The target is a GCN5-related N-acetyltransferase from Bacillota.

Target sequence: MPYLKKIELDDLQELSTMLKDFWKTQQQDVSKGDILEDLRRLLDPKCVSYLIMSDDKQIAGFIYVNDKYGYVNNIEYLYIKDTFRGQGLGSFALLEIKQILMNKGNERVQIEVMPSNTKALKLYHHLGFDSIDTFTLSTKLPGKTKQIELMGFSFKIND

Starting binder: MYFRITITIRFAGRVYVLIVEVDNPDEDVVNLRAELQAEHAVAENDADDDAEVEIEVEQIPAPPN

Predicted complex (target, then binder):
Amino acid sequence: MPYLKKIELDDLQELSTMLKDFWKTQQQDVSKGDILEDLRRLLDPKCVSYLIMSDDKQIAGFIYVNDKYGYVNNIEYLYIKDTFRGQGLGSFALLEIKQILMNKGNERVQIEVMPSNTKALKLYHHLGFDSIDTFTLSTKLPGKTKQIELMGFSFKIND
Amino acid sequence: MYFRITITIRFAGRVYVLIVEVDNPDEDVVNLRAELQAEHAVAENDADDDAEVEIEVEQIPAPPN
């Protein structure tokens, strides 16, 4: 069975590599300093962060939850290595994090998803992320856009 | 390439030595690990002293299989 493992100092080298790959999937240019800051956050004993371990005890990815305001827990990073994708490990990690936070008395957990990422949105909705907290609205989006109707308003999302 | 990294932390008359073996280490990550290791050691001993940190790096043969 897969499991979550507490991140330890021995994990920093591999975690650094996974963070670089994670930011590539987000199409963000990040500096070495940004990666080091991420590592410091993930090792902070006050943060909820774990390695996602496969059945074979291999490091498959990581998950990081930011405890915002003491009341809202945001799943800020969720990463699965390419070689481990399609095995339900992301769903496993999300369900385990929900349970861990509920056991600590934290009933409110959120995750951010781009509206155009319908595959991730469908998965999160299926796993019980079906309440909308806030919208982040921009005056302009890069690339092609399409219109959607939501709450009686027309919005643009990336196509 | 495989390396043995020896982190020596000295504070409050104490010496802590950590030895780790790492494939293709990143120098900045090794330095951060040493810093965090020193912070943890100082905190665990309720010390007010600044820690002195020494890092030794030695290339070693890769482990079997």

Nothing here has been tested at the bench, so all structures and effects on binding are computed predictions.

## Mutant 1: D28L

Binder D28, in the helix, forms a salt bridge with target K32 and rests against target L36. With leucine there, the binder is predicted to bind much more weakly and has no reliable pose. Leucine could suit target L36, but it cannot pair with a lysine, which may be the cost.

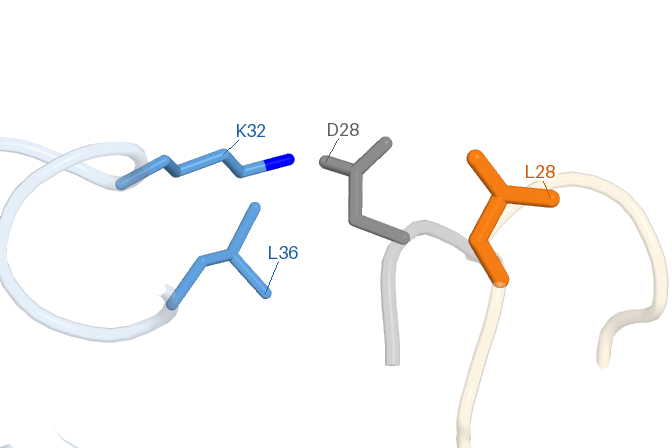
D28L laid onto the parent's pose beside target K32 and L36, with the old side chain gray, the new one orange and target residues blue. Dashes in these pictures mark polar contacts in a single prediction; a bond that most other predictions lack is treated as absent in the text.

## Mutant 2: D26L, E35Q, Q37F

Binder D26, in a loop, pairs with target K20 and makes a backbone hydrogen bond to target Q13. On the binder's helix, E35 pairs with target R40 and Q37 touches target L9. The combination is computed to be strongly unfavorable, leaving the placement uncertain. Removing acids that face basic residues is a plausible cause, though the phenylalanine could also contribute.

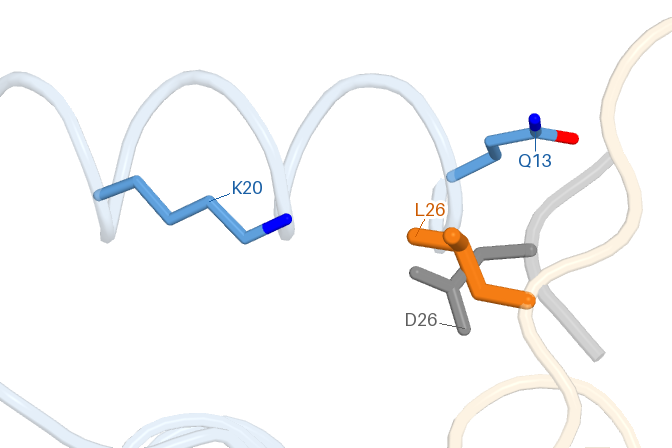
D26L with target Q13 and K20.

## Mutant 3: L32F, R33F, H40N

Binder L32 sits against target L36, L39 and R40. Binder R33 lies along target L9, D10 and L12, pairing with D10, while binder H40 touches target L9. Predicted binding is far weaker, with no settled pose. Neighboring phenylalanines may crowd this leucine-rich surface, but no change is isolated.

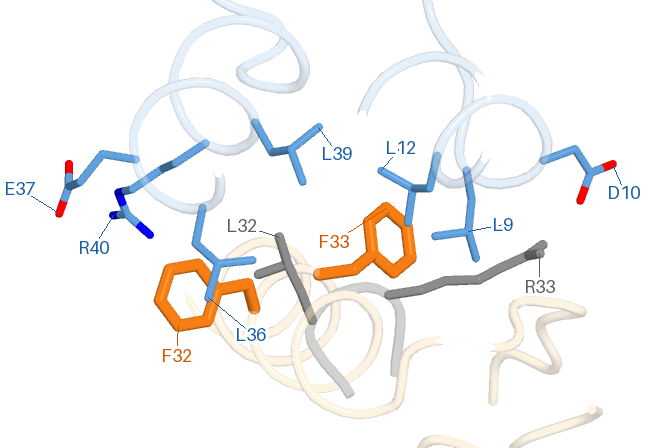
R33F and L32F among target L9, D10, L12, L36, L39 and R40.

## Mutant 4: D28E, R33K, E35D

These changes preserve charge at binder positions that pair with target K32, D10 and R40, respectively. The mutant is predicted to bind much more weakly, and its position on the target is unresolved. Side-chain length and shape probably matter alongside charge.

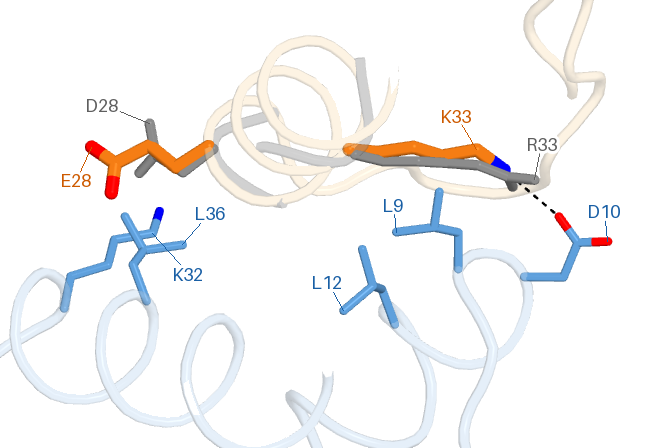
R33K and D28E near target L9, D10, L12, K32 and L36.

## Mutant 5: D26Q, L32Y, E35W

Binder D26 and E35 pair with target K20 and R40, and binder L32 nestles against target L36, L39 and R40. The set is computed to be very unfavorable and yields no dependable complex. Lost charge, added aromatic bulk or both could be responsible.

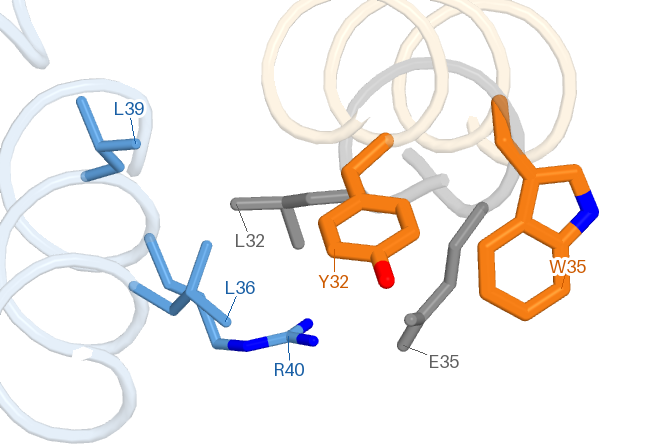
L32Y and E35W overlaid on the parent's pose at target L36, L39 and R40.

## Mutant 6: L32E, R33T, E35K

Binder L32 and R33 both cover target leucines, and binder E35 pairs with target R40. This mutant is predicted to bind far more weakly, without a clear docking position. Plausible penalties include an acid against hydrophobic surface and a lysine facing an arginine.

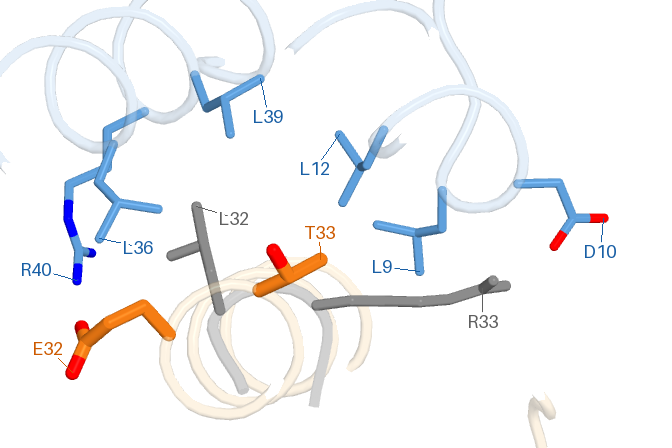
R33T and L32E with target L9, D10, L12, L36, L39 and R40.

## Mutant 7: R33Y

Here the only change is to the binder arginine that touches target L9 and L12 and pairs with target D10. Tyrosine is computed to be unfavorable, and the pose becomes uncertain. A rigid ring may fit poorly where a slender, flexible chain lies in the parent sequence.

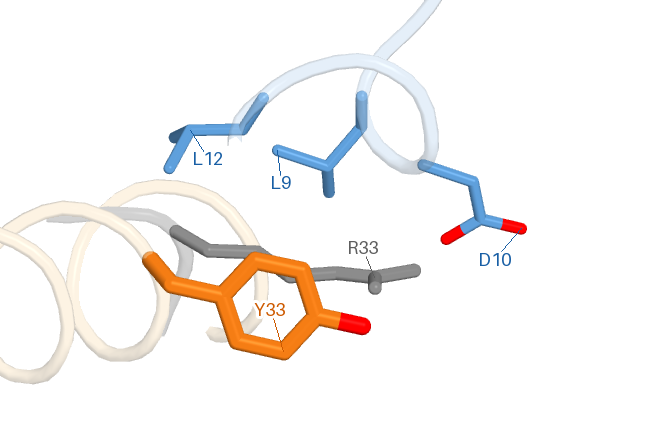
R33Y beside target L9, D10 and L12.

## Mutant 8: D26T

Binder D26 pairs with target K20 and hydrogen-bonds through the backbone to target Q13. The threonine mutant is predicted to bind more weakly, with no trustworthy pose. Threonine is polar but neutral, so the loop probably benefits from the negative charge.

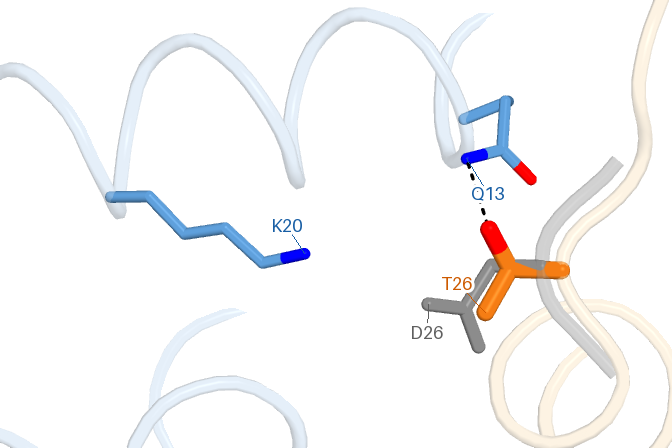
D26T beside target Q13 and K20.

## Mutant 9: H40R

Binder H40, late in the helix, touches target L9. Arginine is computed to be favorable, and this mutant becomes the parent sequence. The new side chain still rests on target L9, perhaps through its long hydrocarbon stem. Binder P25 now meets target Q13, while binder R33 stops packing against target D10 but keeps the salt bridge. These small shifts do not clearly explain the gain.

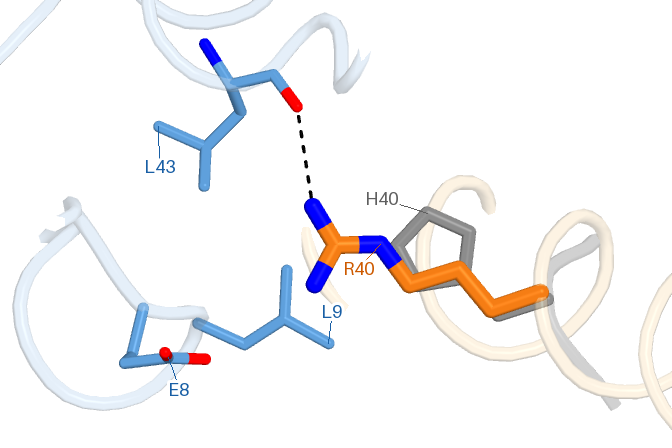
H40R near target E8, L9 and L43.

## Mutant 10: N24K, D26S, V29T

In the current parent sequence, N24 touches target Q13, D26 pairs with target K32, and V29 rests on target L12. Together the changes are predicted to weaken binding sharply, and no convincing pose emerges. The loop turns more positive near target lysines and threonine puts a hydroxyl by a leucine, either of which could hurt.

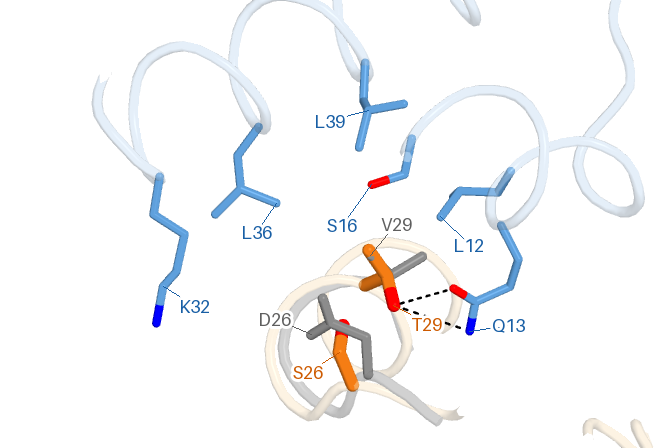
V29T and D26S with target L12, Q13, S16, K32, L36 and L39.

## Mutant 11: R33E, E35V, R40Y

Binder R33 pairs with target D10, binder E35 pairs with target R40, and the binder's own R40 touches target L9. The result is computed to be highly unfavorable, with the binder's placement in doubt. Glutamate may be repelled by target D10, and valine offers the target's arginine no charge partner.

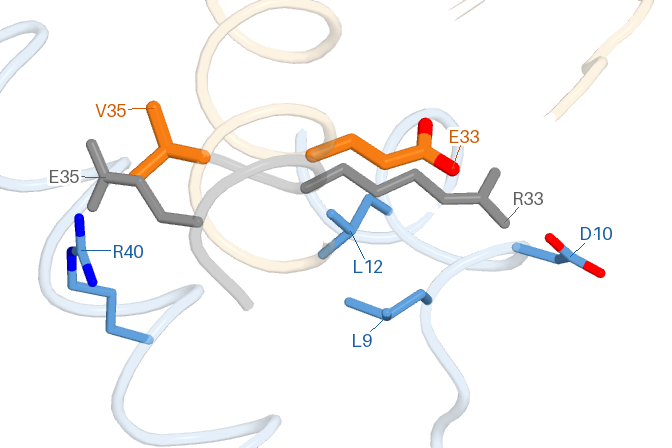
R33E and E35V near target L9, D10, L12 and R40.

## Mutant 12: R33Q, L36V, D50P

Binder R33 touches target L9 and L12 and pairs with target D10. Binder L36 sits on target L9 and L43, while D50 lies in a binder loop with no steady contact. The mutant is predicted to bind more tightly, and all three changes carry forward.

Binder Q33 keeps the leucine contacts and trades the salt bridge for a hydrogen bond to the backbone of target L9. Binder V36 touches the same leucines as before, and P50 stays off the target. The binder's strand residues L18, V20 and V22 now meet target L9, D10 and Q13, respectively, while its N24, P25 and R40 lose contacts. Smaller helix side chains may let the strand approach, though no single change can take the credit. The salt bridge to target D10 appears dispensable in this setting.

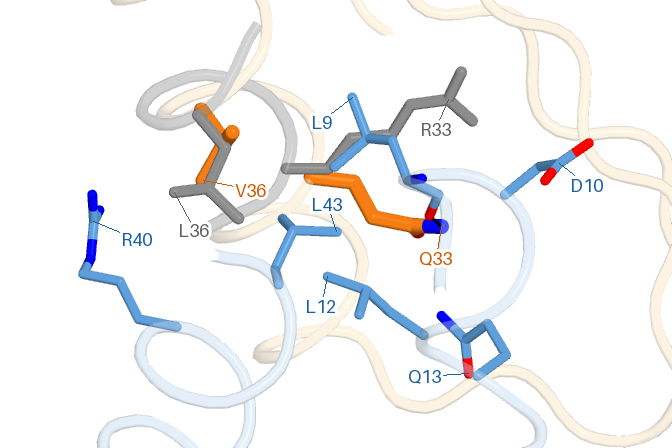
R33Q and L36V with target L9, D10, L12, Q13, R40 and L43.

## Mutant 13: Y2R, Q37L, A51P

Binder Q37 touches target L9, whereas binder Y2, in the first strand, and A51, in a loop, make no steady contact. This set is computed to be favorable and gives the new parent sequence. Binder L37 stays on target L9, binder L32 picks up target R40, and the other changed residues remain off the interface. Leucine against leucine is an appealing explanation, but effects on the binder's fold may contribute too.

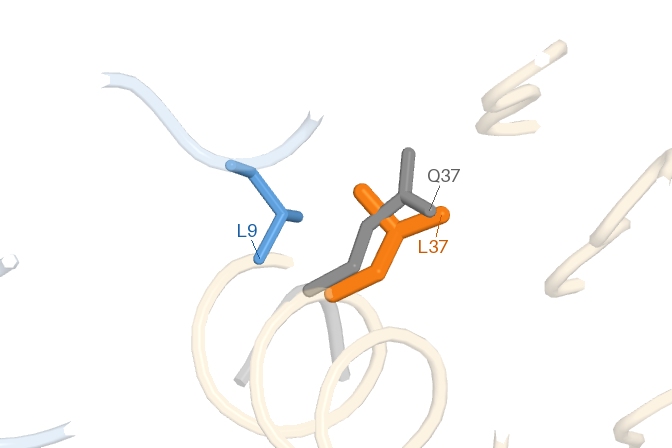
Q37L beside target L9.

## Mutant 14: R14K, V30T, A62V

Binder V30, in the helix, only grazes target Q13. Binder R14, in the second strand, and A62, near the C-terminus, have no lasting contact. The mutant is predicted to bind much more weakly. None of the new residues holds a target contact. Binder L18 and V20 lose theirs, while N24 and P25 return to target Q13 and binder R40 to target L9. The strand's retreat may explain the loss, but its trigger is unclear.

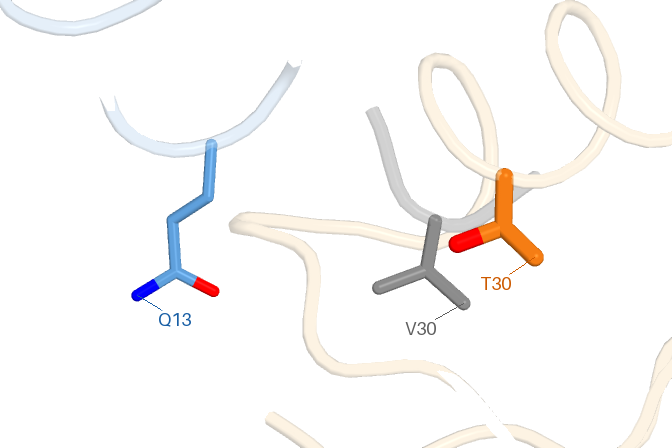
V30T near target Q13.

## Mutant 15: I9V

Binder I9 lies in the first strand, with no steady target contact. Predicted binding is essentially unchanged, and the parent sequence stays. Valine also remains off the target, and probably suits the strand about equally well.

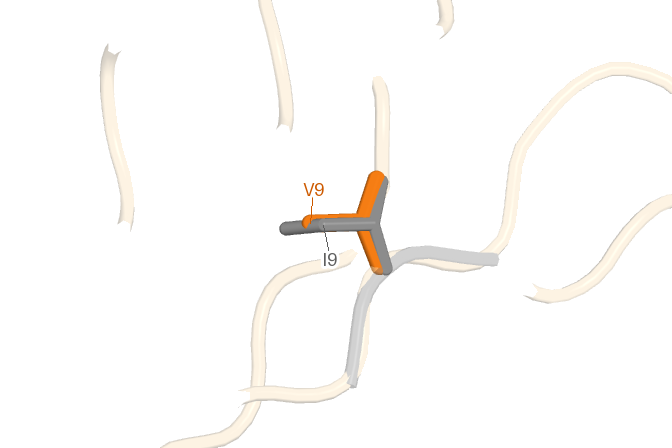
I9V, with no target residue close enough to draw.

## Mutant 16: V29S, L37F, R40Q

Binder V29 now sits against target L12, Q13 and L39. Binder L37 rests on target L9, and binder R40 just brushes target L9 and L43. These changes are computed to be strongly unfavorable, with no reliable pose. Serine may leave hydrophobic surface uncovered, or phenylalanine may be too large. Both changes echo earlier mutants with weaker predicted binding, but neither is tested alone.

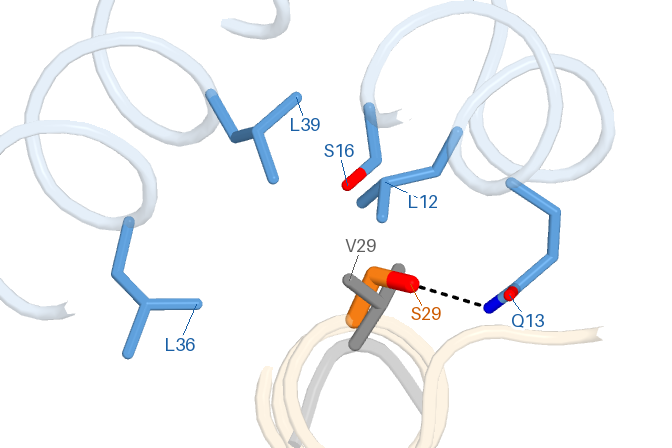
V29S among target L12, Q13, S16, L36 and L39.

## Mutant 17: F3Y, A12G, V57I

Binder F3 and V57 are in strands and A12 is in a loop, all without steady target contacts. The set is computed to be roughly neutral and is not kept. The new residues stay off the target. Binder I5 and Q33 gain contacts with target Q13, the latter a hydrogen bond, with no evident benefit.

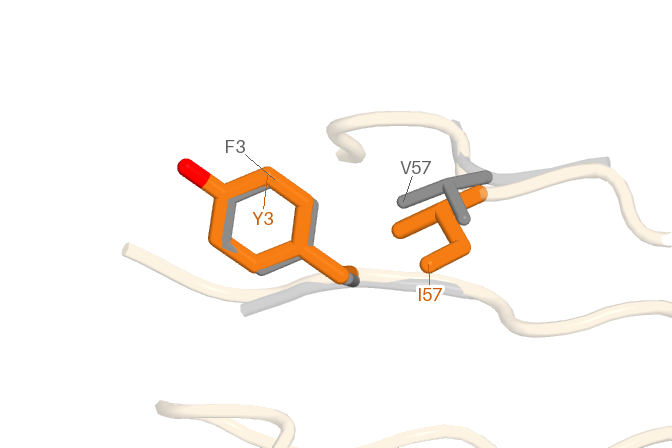
F3Y and V57I, with no target residue near enough to show.

## Mutant 18: I5L, L18I, V22I

On the binder's strands, I5 skims target Q13, L18 touches target L9 and D10, and V22 rests on target Q13. The mutant is predicted to bind far more weakly and finds no well-defined pose. All the replacements are hydrophobic, so altered branching or size probably disturbs the interface or the binder's core.

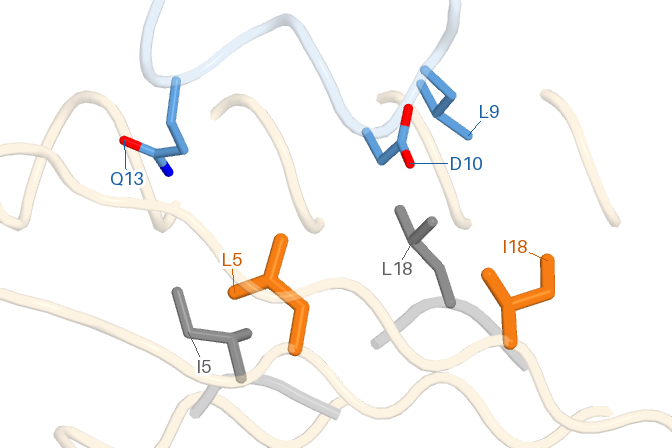
L18I and I5L placed on the parent's pose near target L9, D10 and Q13.

## What the target wants

The best design is mutant 13, which carries Y2R, R33Q, L36V, Q37L, H40R, D50P and A51P. It has a confidently modelled interface and is predicted to bind much more tightly than the starting binder.

Final binder: MRFRITITIRFAGRVYVLIVEVDNPDEDVVNLQAEVLAERAVAENDADDPPEVEIEVEQIPAPPN

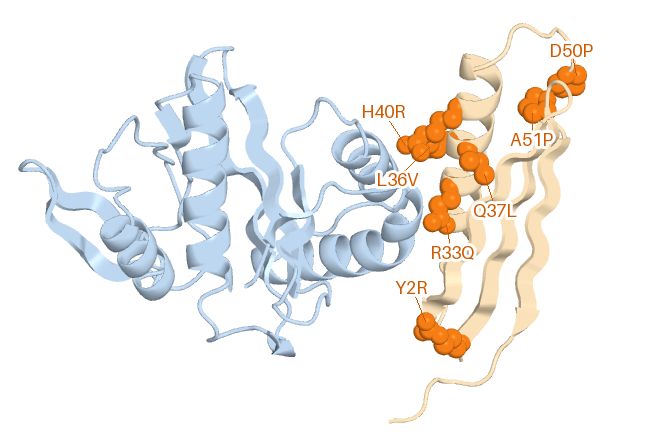
The final complex, with the target pale blue, the binder pale orange and side chains that differ from the start as orange spheres.

The predictions favor a binder helix that lays aliphatic side chains, V29, L32, V36 and L37, across target L9, L12, L36, L39 and L43. Binder Q33 suits this patch by touching leucines while hydrogen-bonding to the backbone of target L9. Alongside, binder strand residues L18, V20 and V22 cover target L9, D10 and Q13.

Around this patch, the predictions favor acids facing the target's basic residues: binder D26 by target K20, D28 by target K32, and E35 and E39 by target R40. Arginine is preferred to histidine at binder position 40, although it ends up making little contact.

The best-supported things to avoid, from single changes, are leucine at binder position 28, threonine at 26 and tyrosine at 33. Combined changes also argue, less directly, against aromatics at binder positions 32 and 37, polar residues at 29, replacing E35, and reshaping the strand's contact residues.